Target, a SnoaL-like polyketide cyclase from Chitinophaga: MNKEIVKRFNEAFLEKGDLQAFDEIISPDFINHTAMPGISKGKDGILQLYRDVIQPALPDLRIEIYDMIAEGDTVVTRKAIIGTLHAPFMGMPGNGQQVIIPTIDIVKLKDGKYMEHWAERHIQQASI

Starting minibinder, 77 residues: MRERALEIIEEGREALAALKRDGDPASIREAYEYAYLLKELLEELRGSDDEELLREIEELYEEIGEAMEKAFERRAQ

Folding the sequences together gives this model.
Amino acid sequence: MNKEIVKRFNEAFLEKGDLQAFDEIISPDFINHTAMPGISKGKDGILQLYRDVIQPALPDLRIEIYDMIAEGDTVVTRKAIIGTLHAPFMGMPGNGQQVIIPTIDIVKLKDGKYMEHWAERHIQQASI
Amino acid sequence: MRERALEIIEEGREALAALKRDGDPASIREAYEYAYLLKELLEELRGSDDEELLREIEELYEEIGEAMEKAFERRAQ
């Protein structure tokens, strides 16, 4: 159900870059409430962020899901983004080191599609 | 703290200039990173009485956001 859809988004799109999965899962009316300024809050903004920021910094990105809690149309996921940094990212220098970025996100779904998203990440501040 | 913030502002202004000049994925990625750092500074300095510093951070944050939006729109065409 909704947990399986969220798992597929993490595994097929985020880890593997499967654009068909992205197109099927993200609603055209999607809103990312925690998007940074300059990034569209909509469907195209997620793709822009993935292609231009996340994938270049973390080309070997993996997702480890620790917990998923579903209630009604809402799924809360506790996970980590794991990979090797090839570019500066979230205050961390891109020295080829492995990083683990704990993340909690909240997704609201409608008719099996992502409608709304919030995320918070715990980032160890890199010395700059 | 003020010295660190001023360094991020200076580097962020350089990233903004490169974004406006080039508008390519690398300049977008760098500008995004400084937008992230500026947002963190605003949160760390919440409640500070250094109004001039806070204004500089906020203004640069908004300028980077506007420049990224424009760069993204040009790439979408």

The site on the target comprised a helical stretch from Gln48 to Ala57, a loop from Met36 to Ile39, a second loop from Ala87 to Pro93, and nearby strand residues. It was largely nonpolar, with Arg51 and Asp52 providing charge along the helix. The binder faced it with its second and third helices. All structures and binding effects described here are computed predictions, not measurements.

## Mutant 1: R29Y and M68Y

In the starting binder, Arg29 on helix 2 lay against target Val53 and Pro56, and Met68 on helix 3 against target Gly38. With R29Y and M68Y together, the mutant ranked lower. It had no reliable binding pose, and neither swap could be singled out as the cause.

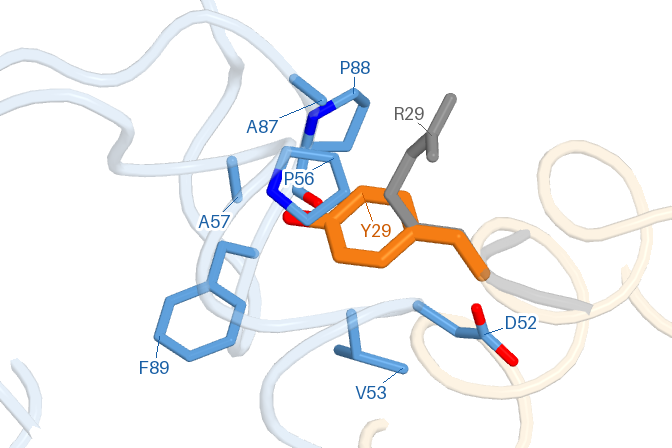
R29Y overlaid on the earlier pose near target Asp52, Val53 and Pro56, with the old side chain gray, the new one orange and target residues blue. The close-ups each come from a single predicted structure, whose polar contacts are dashed; the description keeps to bonds found in a majority of the models.

## Mutant 2: Y36H

Y36H replaced a helix 2 tyrosine that rested on target Met90 and Gly91. Predicted binding was reduced, and the binder could not be placed with confidence. A smaller, more polar ring probably covered this nonpolar loop less well.

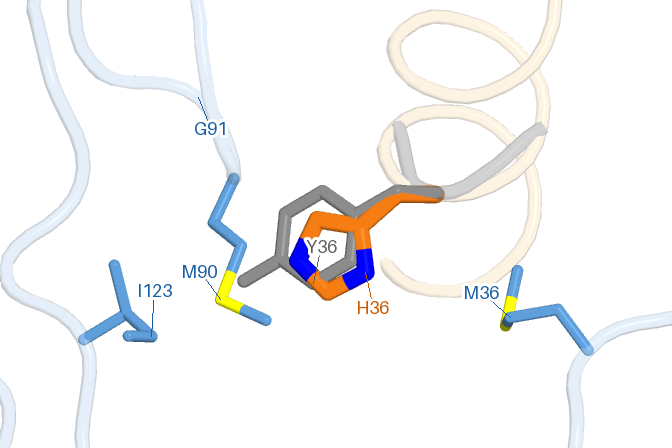
Y36H overlaid on the earlier pose, with target Met36, Met90 and Gly91.

## Mutant 3: E7R, P25A and E33H

This mutant combined E7R, P25A and E33H. Binder Glu7 on helix 1 had no lasting target contact, and Pro25 only grazed target Asp52. Glu33 lay along target Pro88, Phe89 and Met90 and hydrogen-bonded to the backbone of Met90 and Gly91. The mutant ranked higher and became the current lead.

Binder Arg7 and Ala25 changed no contacts. His33 sat against target Pro88, Gly91 and Met92 and hydrogen-bonded to the backbone of Phe89 and Gly91. Elsewhere, binder Arg29 gained a hydrogen bond to the target Asp52 backbone, Tyr32 reached target Phe89, Tyr36 reached target Ile123, and Met68 left target Gly38. Histidine may suit this loop because it can pack and hydrogen-bond without burying a carboxylate, but its contribution was not isolated.

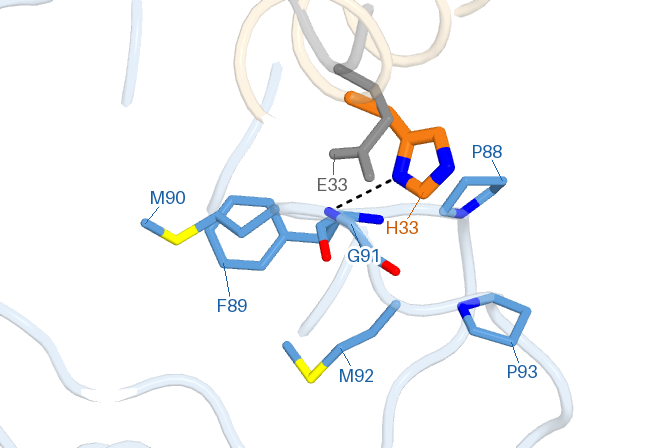
E33H beside the target loop from Pro88 to Pro93.

## Mutant 4: K39L

Binder Lys39 on helix 2 had touched target Met36 at the start but held no persistent contact in the current lead. K39L was predicted to destabilize the complex strongly, leaving no dependable pose. The contacts did not explain this loss.

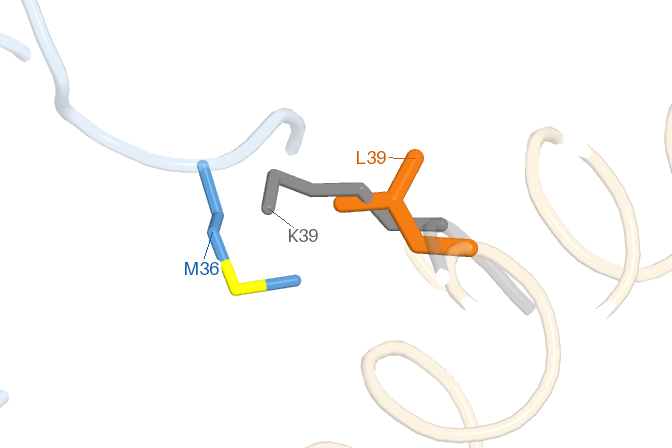
K39L near target Met36.

## Mutant 5: R29F

R29F altered only the binder arginine that lay across target Asp52, Val53 and Pro56 and bonded to the Asp52 backbone. The mutant ranked far lower, with an uncertain placement. Phenylalanine offers nonpolar surface but cannot donate a side-chain hydrogen bond, so arginine's flexible reach and polar tip probably mattered.

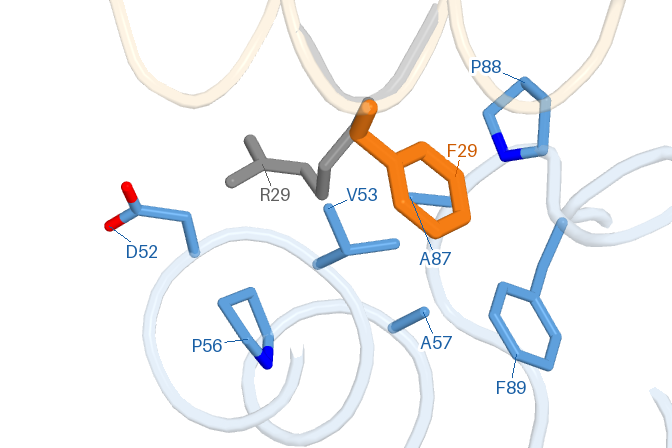
R29F overlaid on the earlier pose, with target Asp52, Val53 and Pro56.

## Mutant 6: A25N and A76L

A25N and A76L enlarged two binder alanines at the rim, which brushed target Asp52 and Gln48, respectively. Predicted binding was reduced, and no trustworthy pose emerged. Such light contacts did not reveal which swap was responsible.

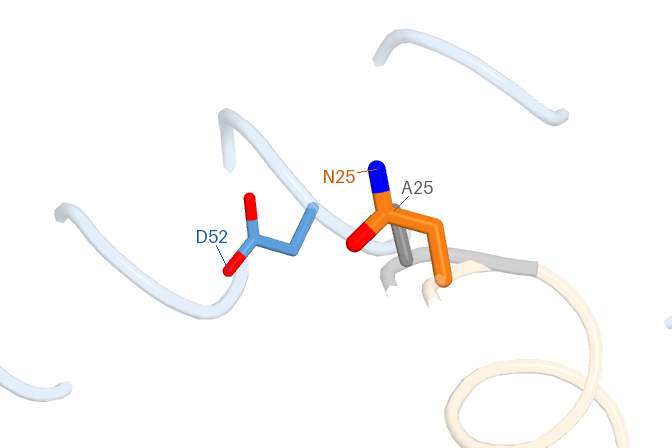
A25N near target Asp52.

## Mutant 7: Y32G, Y36N and R75Y

Y32G removed the binder ring nestled among target Met36, Ile39, Leu49, Val53 and Phe89. Y36N replaced the ring against target Met36, Met90 and Ile123, and R75Y the helix 3 arginine that formed a salt bridge with target Asp52. Predicted binding fell sharply, and the pose was unresolved. Lost packing, lost charge pairing and glycine's tendency to weaken helices could all have contributed.

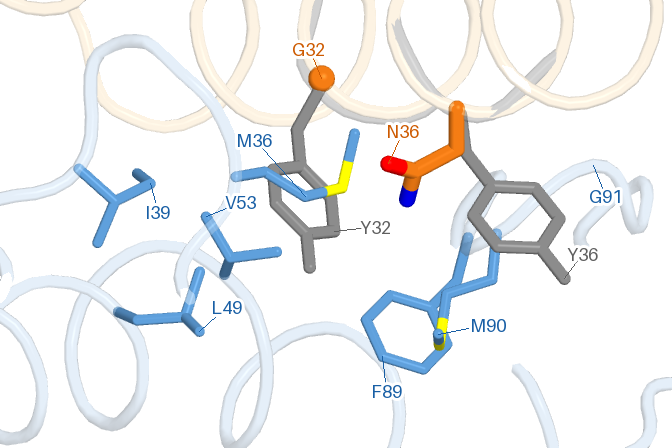
Y36N and Y32G overlaid on the earlier pose, with target Met36, Ile39, Phe89 and Met90.

## Mutant 8: R29L, K39S and Y61M

R29L, K39S and Y61M were made together. Binder Arg29 gripped the target helix at Asp52, Val53 and Pro56, Lys39 had no regular partner, and Tyr61 on helix 3 leaned on target Pro37. The mutant ranked far below the current lead and lacked a credible pose. Positions 29 and 39 had each proved sensitive alone, so little could be inferred about Tyr61.

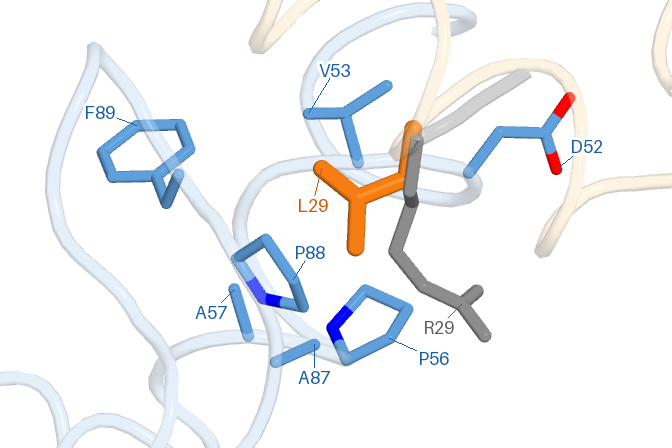
R29L overlaid on the earlier pose, with target Asp52, Val53 and Pro56.

## Mutant 9: E40N

E40N removed a charge from a helix 2 position with no sustained target contact. Predicted binding was essentially unchanged, and the swap was not kept. Binder Asn40 just reached target Gln125, while Tyr32 lost contact with target Phe89. Position 40 seemed peripheral enough to accept either polar residue.

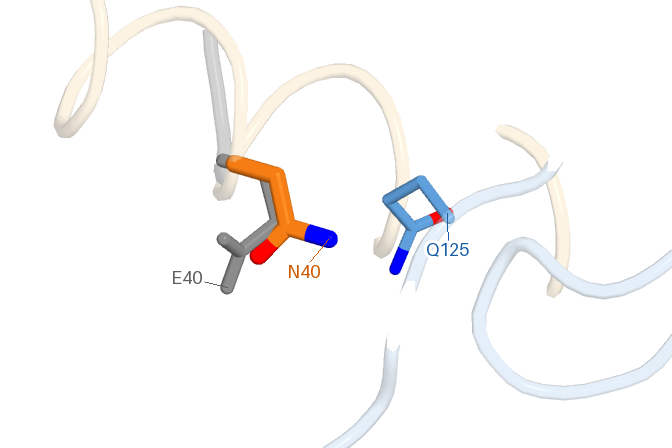
E40N near target Gln125.

## Mutant 10: Y32K

Y32K put lysine in place of the binder tyrosine surrounded by target Met36, Ile39, Leu49, Val53 and Phe89. The swap was predicted to destabilize the complex severely, and no clear pose remained. A slender, charged chain was probably a poor substitute for a broad ring in this hydrophobic patch.

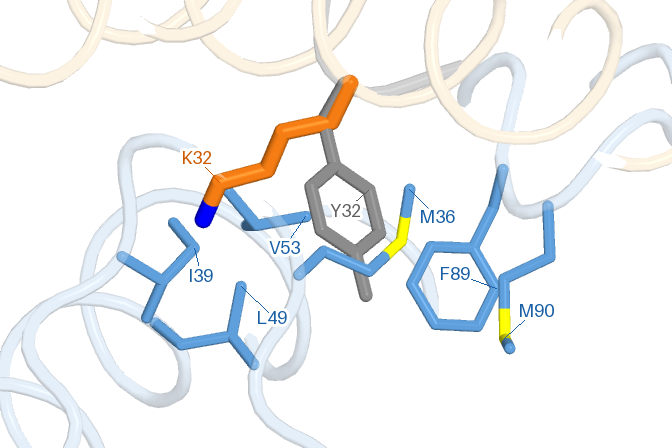
Y32K overlaid on the earlier pose, with target Met36, Ile39, Leu49, Val53 and Phe89.

## Mutant 11: E30T and G65A

E30T changed a helix 2 residue that skimmed target Pro88, and G65A a helix 3 residue that skimmed target Pro37 and Gly38. Predicted binding improved, and both swaps entered the current lead. Binder Thr30 made no lasting contact, whereas Ala65 settled against target Pro37. The added methyl group may have filled a small gap and steadied the helix, although the two swaps were not tested separately.

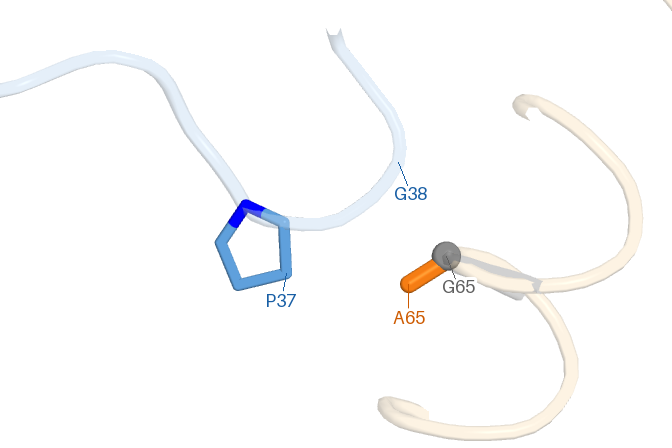
G65A beside target Pro37 and Gly38.

## Mutant 12: R4M

R4M replaced a helix 1 arginine in faint contact with target Gln125 and Ile128. The mutant ranked much lower and could not be positioned reliably. So marginal a contact did not account for the drop.

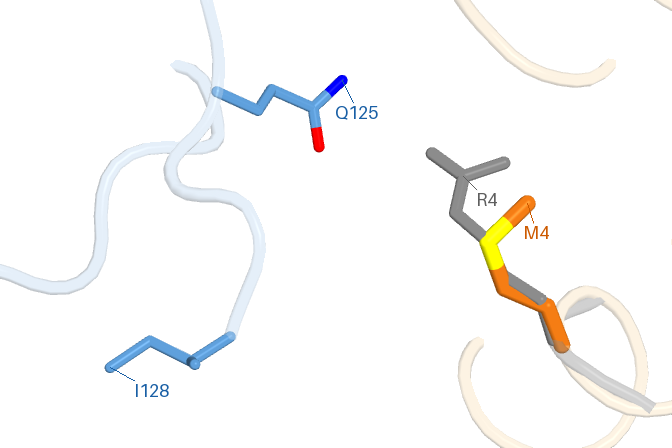
R4M near target Gln125 and Ile128.

## Mutant 13: R29I and Y32M

R29I and Y32M replaced the binder arginine spanning target Asp52, Val53 and Pro56 and the tyrosine in the adjoining hydrophobic patch. Predicted binding was greatly reduced, with no convincing pose. Nonpolar character at both positions was apparently not enough, though the arginine's hydrogen bond and the tyrosine's shape were lost together.

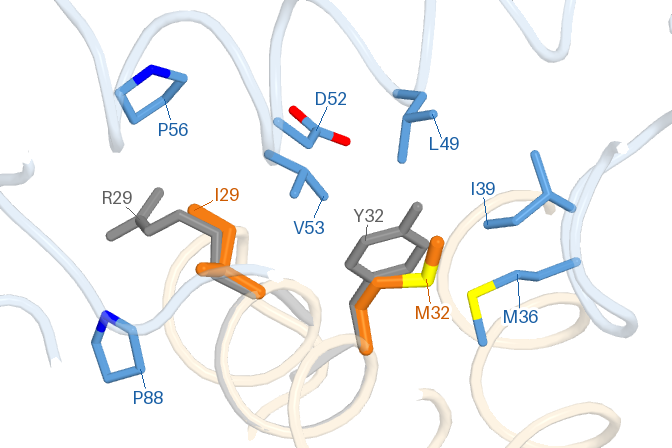
Y32M and R29I overlaid on the earlier pose, with target Ile39, Leu49, Asp52 and Val53.

## Mutant 14: R75L

R75L changed only the binder arginine salt-bridged to target Asp52. The mutant ranked far lower, and its placement was doubtful. Leucine cannot pair with a carboxylate, which suggested that the salt bridge was an important anchor.

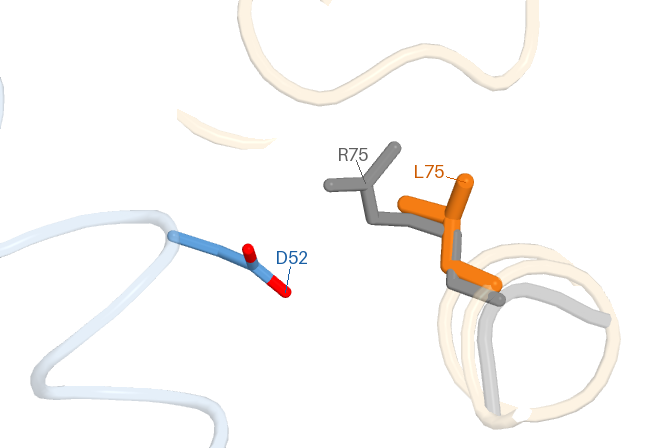
R75L near target Asp52.

## Mutant 15: R29L and E69Y

R29L again replaced the binder arginine on target Asp52, Val53 and Pro56. It was paired with E69Y on helix 3, where Glu69 lay against target Gly38 and shared a backbone-to-backbone hydrogen bond with it. The pair was predicted to destabilize the complex markedly and gave no firm pose. Losing Arg29 might have been sufficient, so the effect of Tyr69 remained unknown.

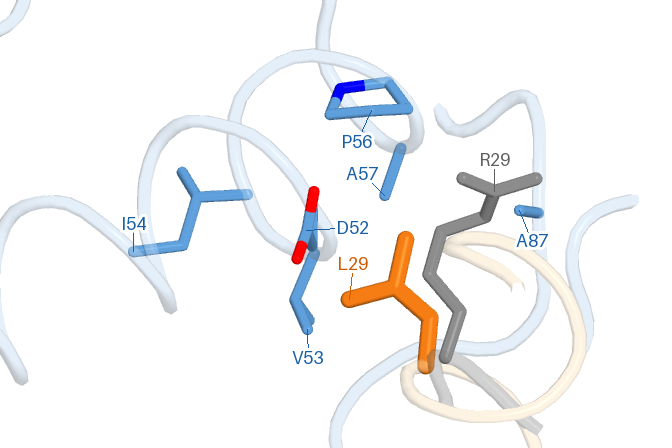
R29L overlaid on the earlier pose, with target Asp52, Val53, Pro56 and Ala57.

## Mutant 16: M1S

M1S changed the binder's first residue, which lay in a loop without stable target contact. The mutant ranked higher and became the current lead. Ser1 also stayed clear of the target, so contacts offered no explanation. Serine often caps the start of a helix, making an effect on the binder's own fold possible.

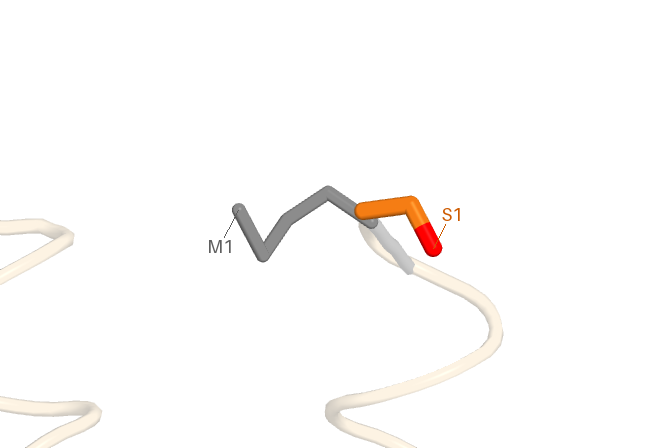
M1S, with no target residue close enough to be drawn.

## Mutant 17: H33E, F72I and R75H

H33E restored the original glutamate where binder His33 packed against and bonded to the target loop from Pro88 to Met92. F72I replaced a helix 3 ring touching target Ile39, Gln48 and Asp52, and R75H replaced the salt-bridge partner of target Asp52. Predicted binding dropped steeply, without a well-defined pose. Histidine is shorter than arginine and mostly neutral, so the salt bridge was probably lost, but the other swaps may also have contributed.

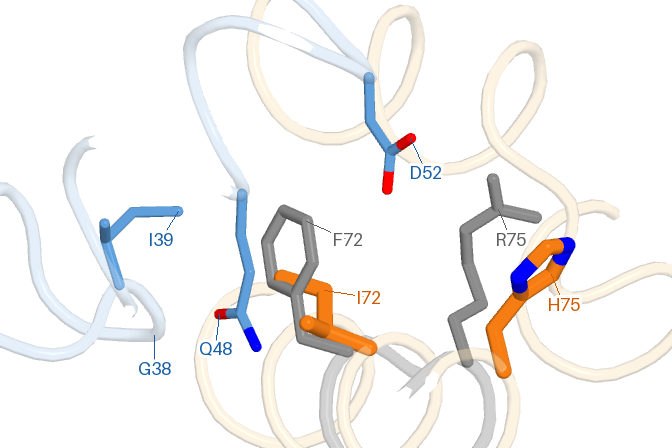
F72I and R75H overlaid on the earlier pose, with target Ile39, Gln48 and Asp52.

## Mutant 18: A25W, Y32E and Y36F

A25W enlarged the binder alanine now resting on target Asp52. Y32E placed an acid where tyrosine met target Met36, Ile39, Leu49, Val53 and Phe89, and Y36F removed the hydroxyl from the ring on target Met36 and Met90. The mutant ranked far lower, with no secure pose. A charge in the hydrophobic patch was a likely cause, consistent with Y32K, and the other swaps could not be judged individually.

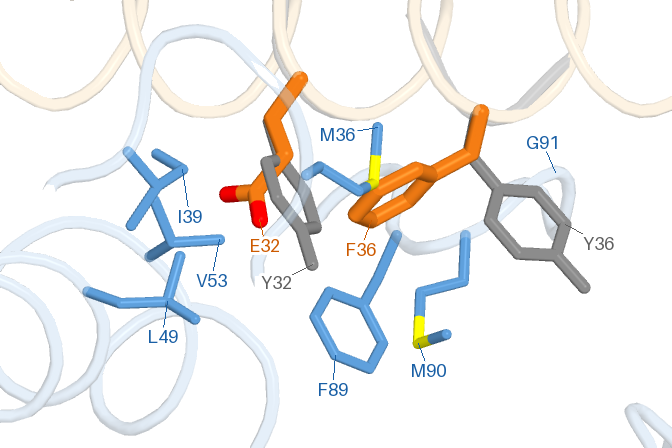
Y32E and Y36F overlaid on the earlier pose, with target Met36, Leu49, Val53, Phe89 and Met90.

## Mutant 19: E69H and A76Y

E69H and A76Y both lay on helix 3, where Glu69 rested on target Gly38 and Ala76 scarcely reached target Gln48. Together they were predicted to stabilize the complex, and both were kept. Binder His69 retained the Gly38 contact. Tyr76 extended over target Gln48 and Asp52 and hydrogen-bonded to Asp52. A ring with a polar tip plausibly suited this polar rim, where leucine could not have made that bond, but neither swap was isolated.

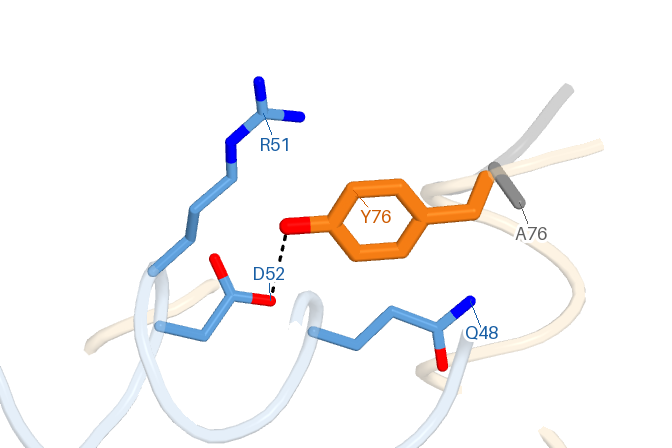
A76Y beside target Gln48, Arg51 and Asp52.

## The final design

Mutant 19 was the best design overall. It carried M1S, E7R, P25A, E30T, E33H, G65A, E69H and A76Y, ranked far above the starting binder, and had a confidently predicted interface.

Final sequence: SRERALRIIEEGREALAALKRDGDAASIRTAYHYAYLLKELLEELRGSDDEELLREIEELYEEIAEAMHKAFERRYQ

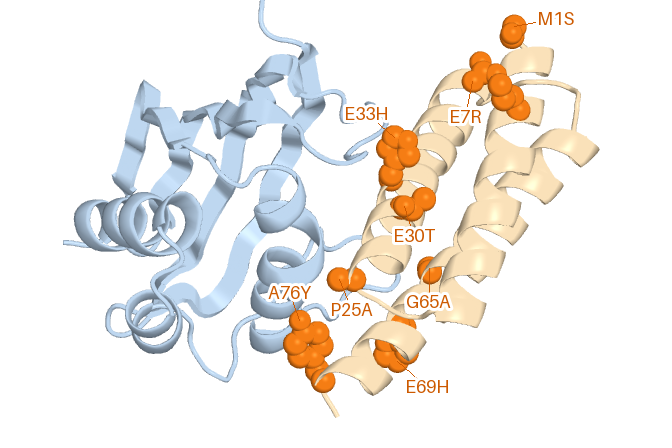
The final complex, with the target pale blue, the binder pale orange and side chains that differ from the start as orange spheres.

## What the target wants from a binder

The predictions favored aromatic packing at the center of the site. Binder Tyr32 covered the patch formed by target Met36, Ile39, Leu49, Val53 and Phe89, while Tyr36 covered target Met36 and Met90. They also favored long hydrogen-bond donors around target Asp52, with binder Arg29 bonding to its backbone and Arg75 pairing with its charge. Single swaps supported all four positions.

Support for the remaining features came from combined swaps. Binder His33 packed and bonded along the target loop from Pro88 to Met92, small Ala65 joined Tyr61 against target Pro37, and His69 lay on target Gly38. Binder Phe72 and Tyr76 presented rings to target Gln48 and Asp52, with Tyr76 adding a hydrogen bond.

The predictions argued against charge or lost bulk at binder position 32, smaller polar residues at 36, and nonpolar or aromatic replacements for Arg29 and Arg75. They also favored keeping binder Arg4 and Lys39, where nonpolar swaps greatly reduced predicted binding despite little direct contact with the target.